# Minibinder substitutions against a Shewanella thioester dehydrase

A phenylalanine on a strand of the Shewanella thioester dehydrase marks the target site, offering a backbone for strand pairing and a ring for hydrophobic packing. All structures and rankings here are computed predictions, not experimental measurements.

Target sequence: MTKSQLPHVLEHQSDACSASWRLQIAADHPAFAGHFPDHPILPGVVQLDWAVRMGCQQFGYPLAIAQIEVLKFQQLIVPNTQVTLTIKHDVAKQKLQFSLTDGERRFASGRIAFGTEANP

Starting 69-residue binder: QNFSFNAELELEGKKYKSEKEIIDDFLKITGKTEKDVEAIRKEAENYGGIPALLVFLILLMMDILIVLQ

Structure prediction before any mutation:
């Protein structure tokens, strides 16, 4: 699982319902191997995997995703980029909203759902 | 669990409603072939933490995005 190795964290802040991490996307990160020759791009699946793993650890969810909602990819992440992962926790609905950004630049976002809620 | 039909997938403001729509754009925009689609489908099975169908669709979307950027 070295392709999904968690990134180097430069800064981390959190409160009861949100968290942020400033990430260094190292040029030698295993995810760039073969992806792609002369045009290294951070895979979208790795971005999602990081958000899921870091969010679940932060807010106490098992790695058992029920659904991914509104998954968006907007701009490519290249080597030696610093990005901020922000996760907001909707406790009542058991959902995590993530975004990967750098200032006004938006790279990716999505909503992660856990468990099945019964509707009376 | 099968959630590919329940996932809203969006690329640069374009929303996709089905696997077919993503495959069609992949073929048209990248110029790659059905052989490439199947190679990517096989590659998607190598990711254990995310359902293979979702990985497959993300891989196709990222290839499209690379050409559009």
């Amino acid at each position: 699982m070295t392709k999904s190795q968690l990134p180097h964290v430069l800064e981390h802040q959190s409160d009861a319902c949100s968290a942020s991490w400033r990430l260094q996307i190292a040029a030698d990160h295993p995810a760039f191997a073969g992806h792609f020759p002369d045009h290294p791009i951070l895979p979208g699946v790795v971005q999602l995997d990081w958000a899921v793993r870091m969010g679940c650890q932060q807010f106490g969810y098992p790695l058992a995703i029920a659904q991914i909602e509104v998954l968006k990819f907007q701009q490519l992440i290249v080597p030696n980029t610093q990005v901020t992962l922000t996760i907001k926790h909707d406790v009542a609905k058991q959902k995590l909203q993530f975004s990967l950004t750098d200032g006004e630049r938006r790279f990716a976002s999505g909503r992660i759902a856990f468990g099945t809620e019964a509707n009376p | 669990q099968n959630f590919s039909f329940n996932a809203e997938l969006e690329l640069e403001g374009k929303k996709y409603k089905s696997e077919k729509e993503i495959i069609d754009d992949f073929l048209k925009i990248t110029g790659k072939t059905e052989k490439d689609v199947e190679a990517i489908r096989k590659e998607a099975e190598n990711y254990g933490g995310i359902p293979a169908l979702l990985v497959f669709l993300i891989l196709l979307m990222m290839d499209i995005l690379i050409v559009l950027q």

The binder's first strand pairs with target L71 and F73, while its third helix lies across target G44, V45, F73 and L76. Every substitution is in the binder, and each mutant is made from and compared with the current lead, initially the starting design.

## 1. E8D and L11T

The E8D/L11T mutant ranks worse, with no reliable pose. In the lead's strand, E8 forms a backbone hydrogen bond with target L71, and L11 rests on target F73. Aspartate may weaken the strand, or the small, polar threonine may cover the ring poorly.

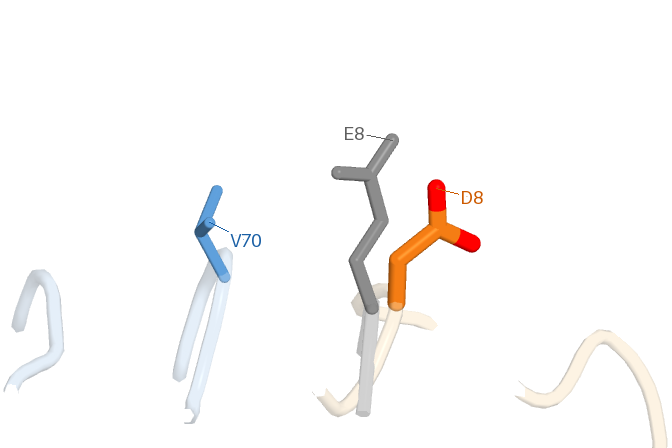
E8D beside target V70, with the mutant overlaid on the earlier pose (old side chain gray, new orange, target blue). In every panel, a dashed line is a polar contact in that particular model; the text counts only contacts that most of the models share.

## 2. L9Y and M62N

L9Y with M62N also ranks worse and cannot be placed confidently. Strand residue L9 originally touches target L71, and helix residue M62 lies against target G44 and F73. A short polar amide plausibly suits that nonpolar surface less than methionine does, though the tyrosine may contribute.

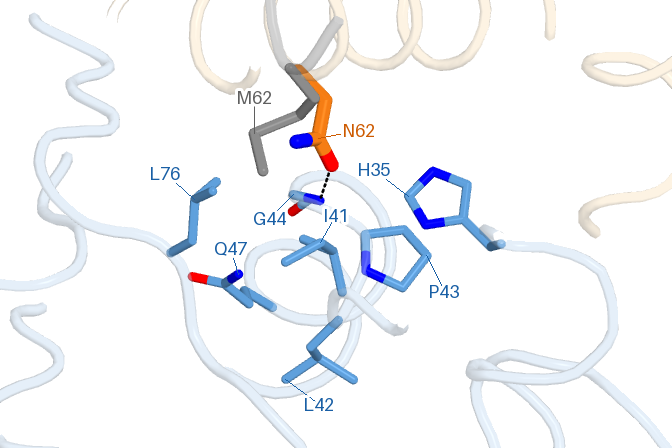
M62N among target H35, I41, L42, P43, G44, Q47 and L76.

## 3. I50W and I58L

Combining I50W and I58L ranks far worse, leaving the pose uncertain. Loop residue I50 meets target L48 and D49, while helix residue I58 sits between target G44, V45, L71 and F73. Tryptophan's bulk or leucine's different branching could spoil the fit.

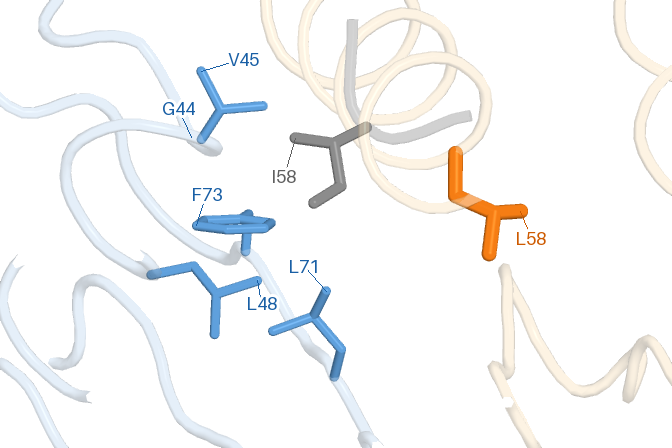
I58L with target G44, V45, L48, L71 and F73.

## 4. I58M and L65F

With I58M and L65F, the design ranks worse and has no dependable pose. Both side chains stay hydrophobic, so shape may matter, either at the central position 58 or further along the helix, where L65 touches target F73 and L76.

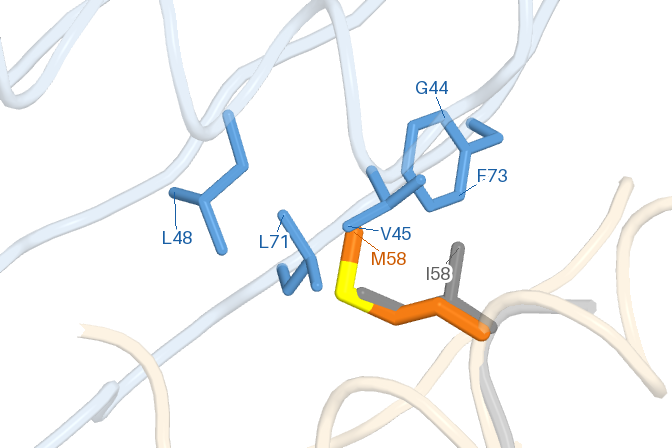
I58M with target G44, V45, L48, L71 and F73.

## 5. L9F and L65I

The L9F/L65I pair ranks worse, and its binding mode is unresolved. The original leucines contact target L71 and target F73 and L76, respectively. Isoleucine branches close to the backbone, which may suit helical position 65 poorly, but the substitutions are not separated.

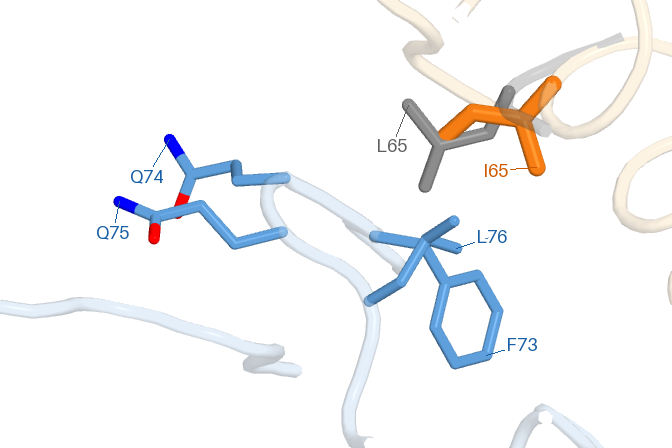
L65I beside target F73, Q74, Q75 and L76.

## 6. I50H and I58V

I50H plus I58V ranks far worse, without a trustworthy pose. Histidine brings polarity to the position facing target L48, and valine shortens the side chain between target V45 and L71. Either could weaken hydrophobic packing.

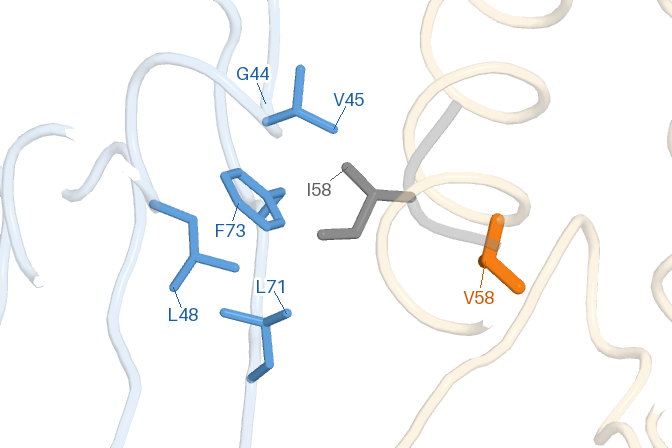
I58V with target G44, V45, L48, L71 and F73.

## 7. A7I and I58R

A mutant carrying A7I and I58R ranks far worse and yields no clear placement. A7, in a loop, originally touches target I68. Isoleucine could crowd that contact, but the likelier problem is a charged arginine in the nonpolar hollow that I58 fills.

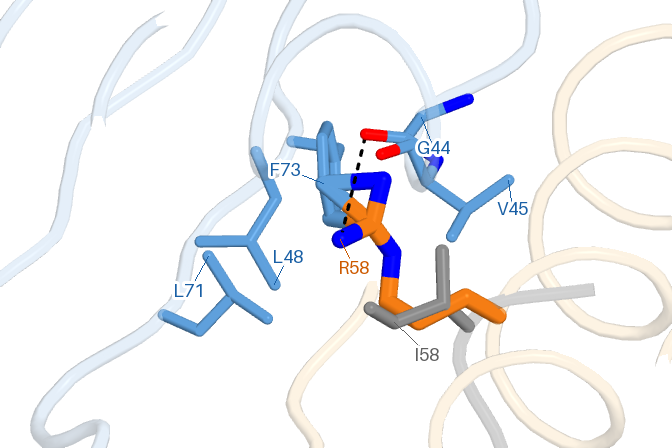
I58R with target G44, V45, L48, L71 and F73.

## 8. S4N and L59F

S4N with L59F ranks far better and becomes the current lead. Loop position 4 makes no consistent target contact with either side chain. On the helix, L59 only grazes target H35, whereas F59 packs against target V45. Added hydrophobic cover is the likelier source of the gain, although an indirect effect of N4 remains possible.

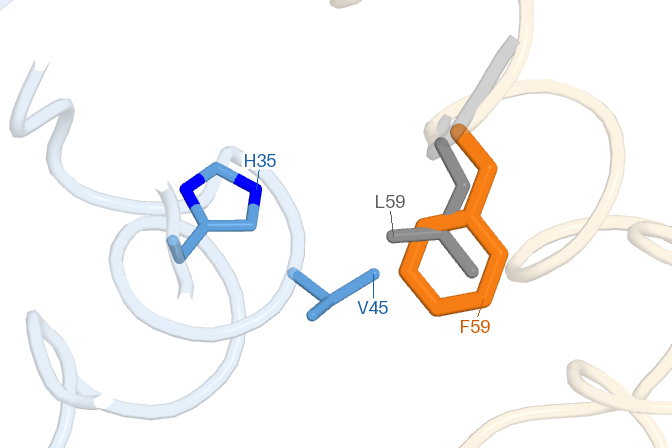
L59F near target H35 and V45.

## 9. F59L and L65M

The F59L/L65M mutant ranks far worse, and the pose becomes unreliable. It removes the ring that meets target V45 and puts a more flexible chain in place of L65, which in this lead touches target F73, Q74 and L76. The result fits a role for F59 without isolating it.

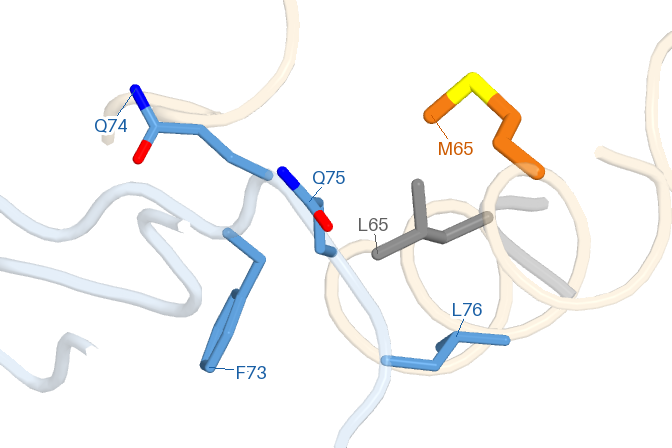
L65M beside target F73, Q74, Q75 and L76, with the mutant overlaid on the earlier pose.

## 10. E12M and G49D

E12M and G49D together rank better, and both carry forward in the current lead. Just beyond the binder's strand, M12 keeps the backbone hydrogen bond to target F73 and adds packing against target Q74. Binder M61 takes up contact with target F73 as L65 leaves it. Binder loop position 49 has no stable target contact before or after, so any benefit there is presumably indirect.

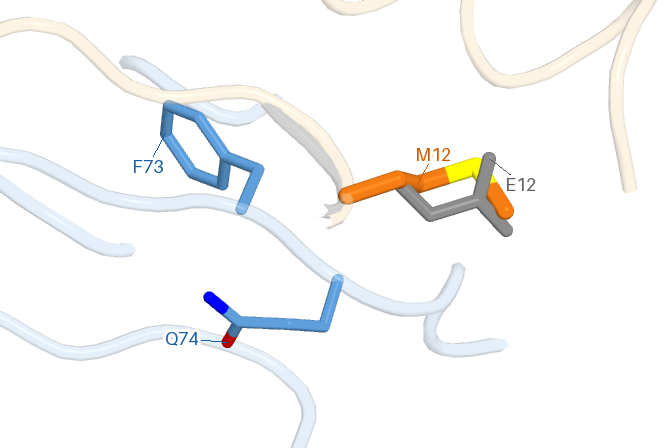
E12M beside target F73 and Q74.

## 11. I58V and M61Q

The design ranks far worse with I58V and M61Q. V58 still meets target G44, V45 and F73 but no longer reaches L71, and the polar Q61 only brushes the F73 ring that methionine covers. Binder M12 also loses target Q74. New contacts from binder I50, L54 and L65 apparently cannot offset the thinner central packing.

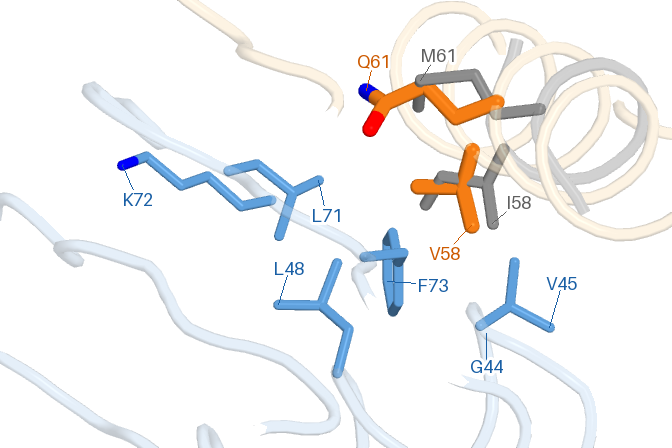
I58V and M61Q with target G44, V45, L48, L71, K72 and F73.

## 12. M12L and Y47F

Pairing M12L with Y47F ranks far worse. L12 loses the backbone bond to target F73 and scarcely meets Q74, while loop residue F47 lacks the tyrosine's contact with target V45. Binder L65 loses target Q74 and Q75, though L9 gains target L71. These scattered changes suggest a shifted binder, with neither substitution clearly responsible.

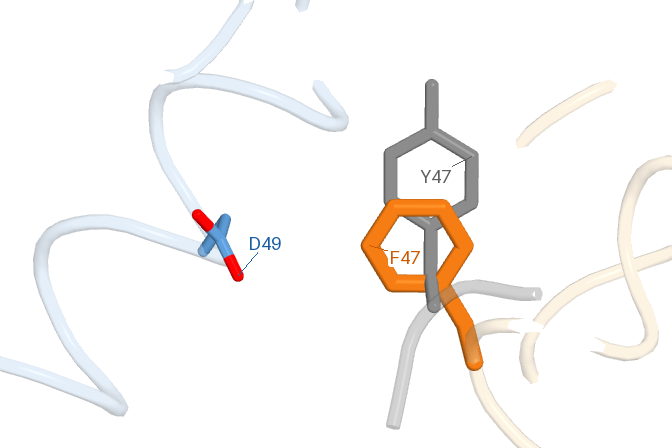
Y47F near target D49, with the earlier binder overlaid on the new pose.

## 13. E8N and M12A

E8N with M12A ranks about the same, so the lead stays. N8 preserves the backbone bonds to target E69 and L71 and the packing on V70. A12 keeps its bond to target F73 but loses Q74, while binder L65 regains target F73. Backbone pairing therefore seems more important here than methionine's extra contact.

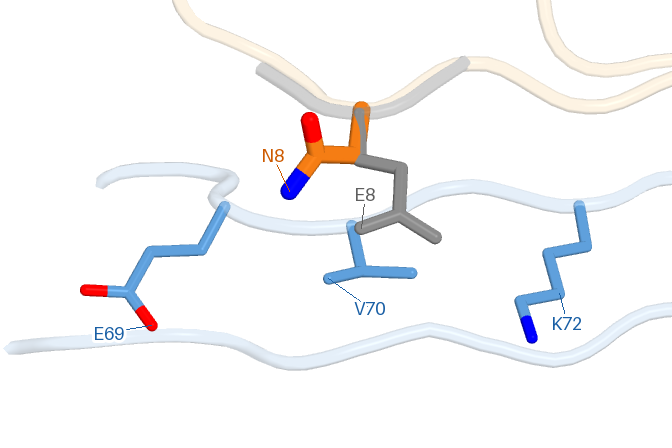
E8N beside target E69, V70 and K72.

## 14. L9F and D63E

L9F and D63E leave the rank essentially unchanged and are not kept. F9 packs against target L71, which L9 only skims in this lead, and binder L54 gains target L48. Helix position 63 stays at the fringe of target F36. Extra contacts bring no clear gain, but the tolerance of F9 points tentatively to L65I as the problem in mutant 5.

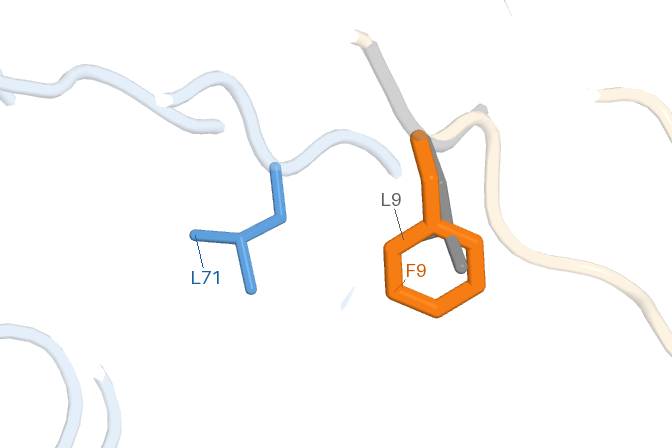
L9F beside target L71.

## 15. F59L and L65Y

This mutant, F59L with L65Y, ranks worse. L59 gives up the contact with target V45, and Y65 meets only target L76, where leucine also reaches Q74 and Q75. Binder I50 gains target D49, but binder L11, M12 and I66 lose target F73, Q74 and L76, respectively.

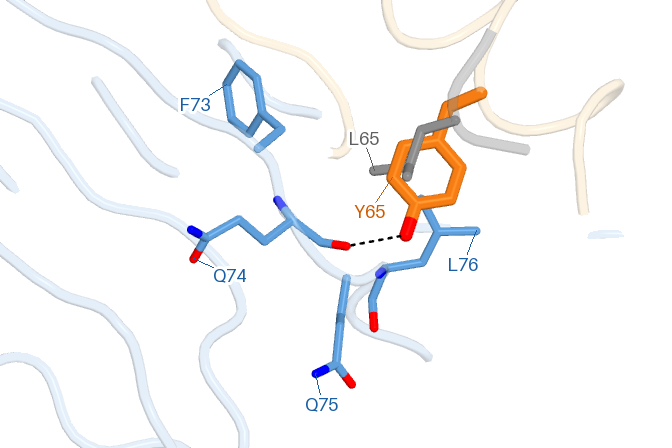
L65Y beside target F73, Q74, Q75 and L76.

## 16. L9V and L65Y

L9V combined with L65Y ranks worse. Position 9 stays marginal to target L71. Y65 packs against target Q74, Q75 and L76 and hydrogen-bonds to their backbone, while binder F3 and L54 gain target I68 and L48. Yet binder L11, M12 and I66 lose the same contacts as in mutant 15, suggesting that the bulky tyrosine displaces its neighbors.

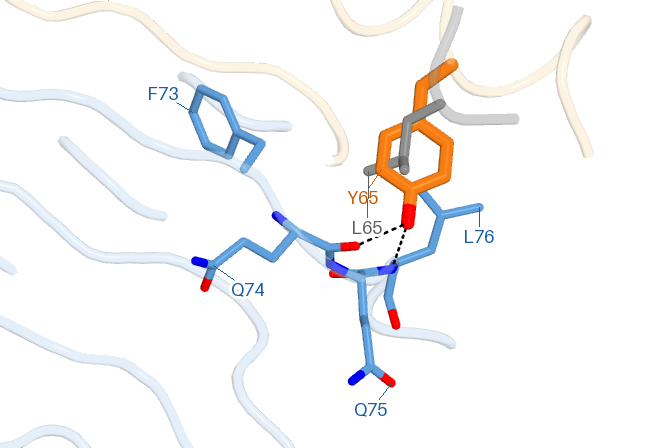
L65Y with target F73, Q74, Q75 and L76.

## 17. E8L and L65A

The E8L/L65A mutant ranks far worse and has no credible pose. Alanine is probably too short to replace leucine against target Q74, Q75 and L76. Leucine at position 8 can in principle still pair through its backbone, but it may disturb the strand beside target V70.

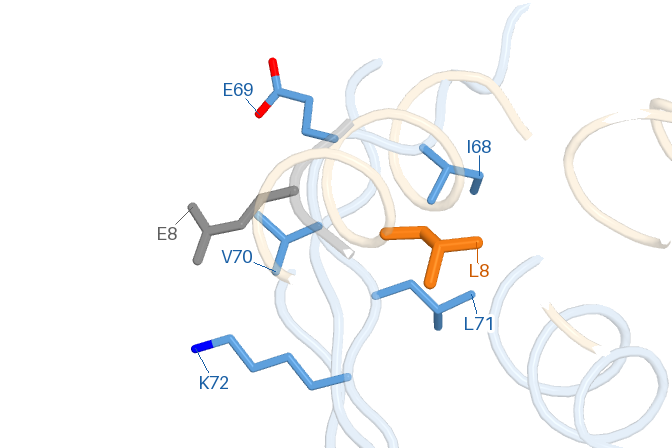
E8L near target I68, E69, V70, L71 and K72, with the mutant overlaid on the earlier pose.

## What the predictions favor

The best design is mutant 10, carrying S4N, E12M, G49D and L59F. It ranks far better than the start and has a confidently predicted interface.

Final binder: QNFNFNAELELMGKKYKSEKEIIDDFLKITGKTEKDVEAIRKEAENYGDIPALLVFLIFLMMDILIVLQ

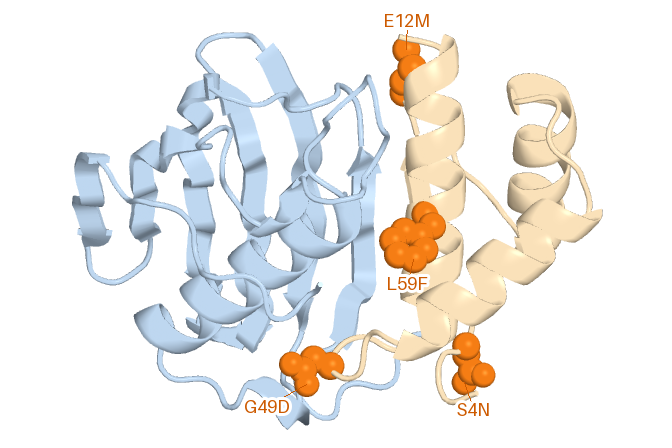
The final complex, with the target pale blue, the binder pale orange and side chains that differ from the start as orange spheres.

The predictions favor a binder that pairs backbones through positions 8, 10 and 12 with target E69, L71 and F73. Binder E10 adds a salt bridge to target K72. Asparagine at 8 and alanine at 12 are tolerated together, with that pairing intact.

Beside the strand, the favored side chains are hydrophobic and closely fitted. Binder I58 spans target G44, V45, L71 and F73, while binder L11, M61 and M62 surround the F73 ring. Binder Y47, V55 and F59 cover target V45. Binder L65 fits the target loop from Q74 to L76, and binder I66 reaches target F36, I41 and L76.

Every mutant that replaces I58 or L65 ranks worse, as do those with polar residues at 11, 61 or 62. Because substitutions come in pairs, these preferences are inferences. They argue against polarity in the hydrophobic center, against reshaping I58 or L65, and against adding contacts at the expense of established packing or strand pairing.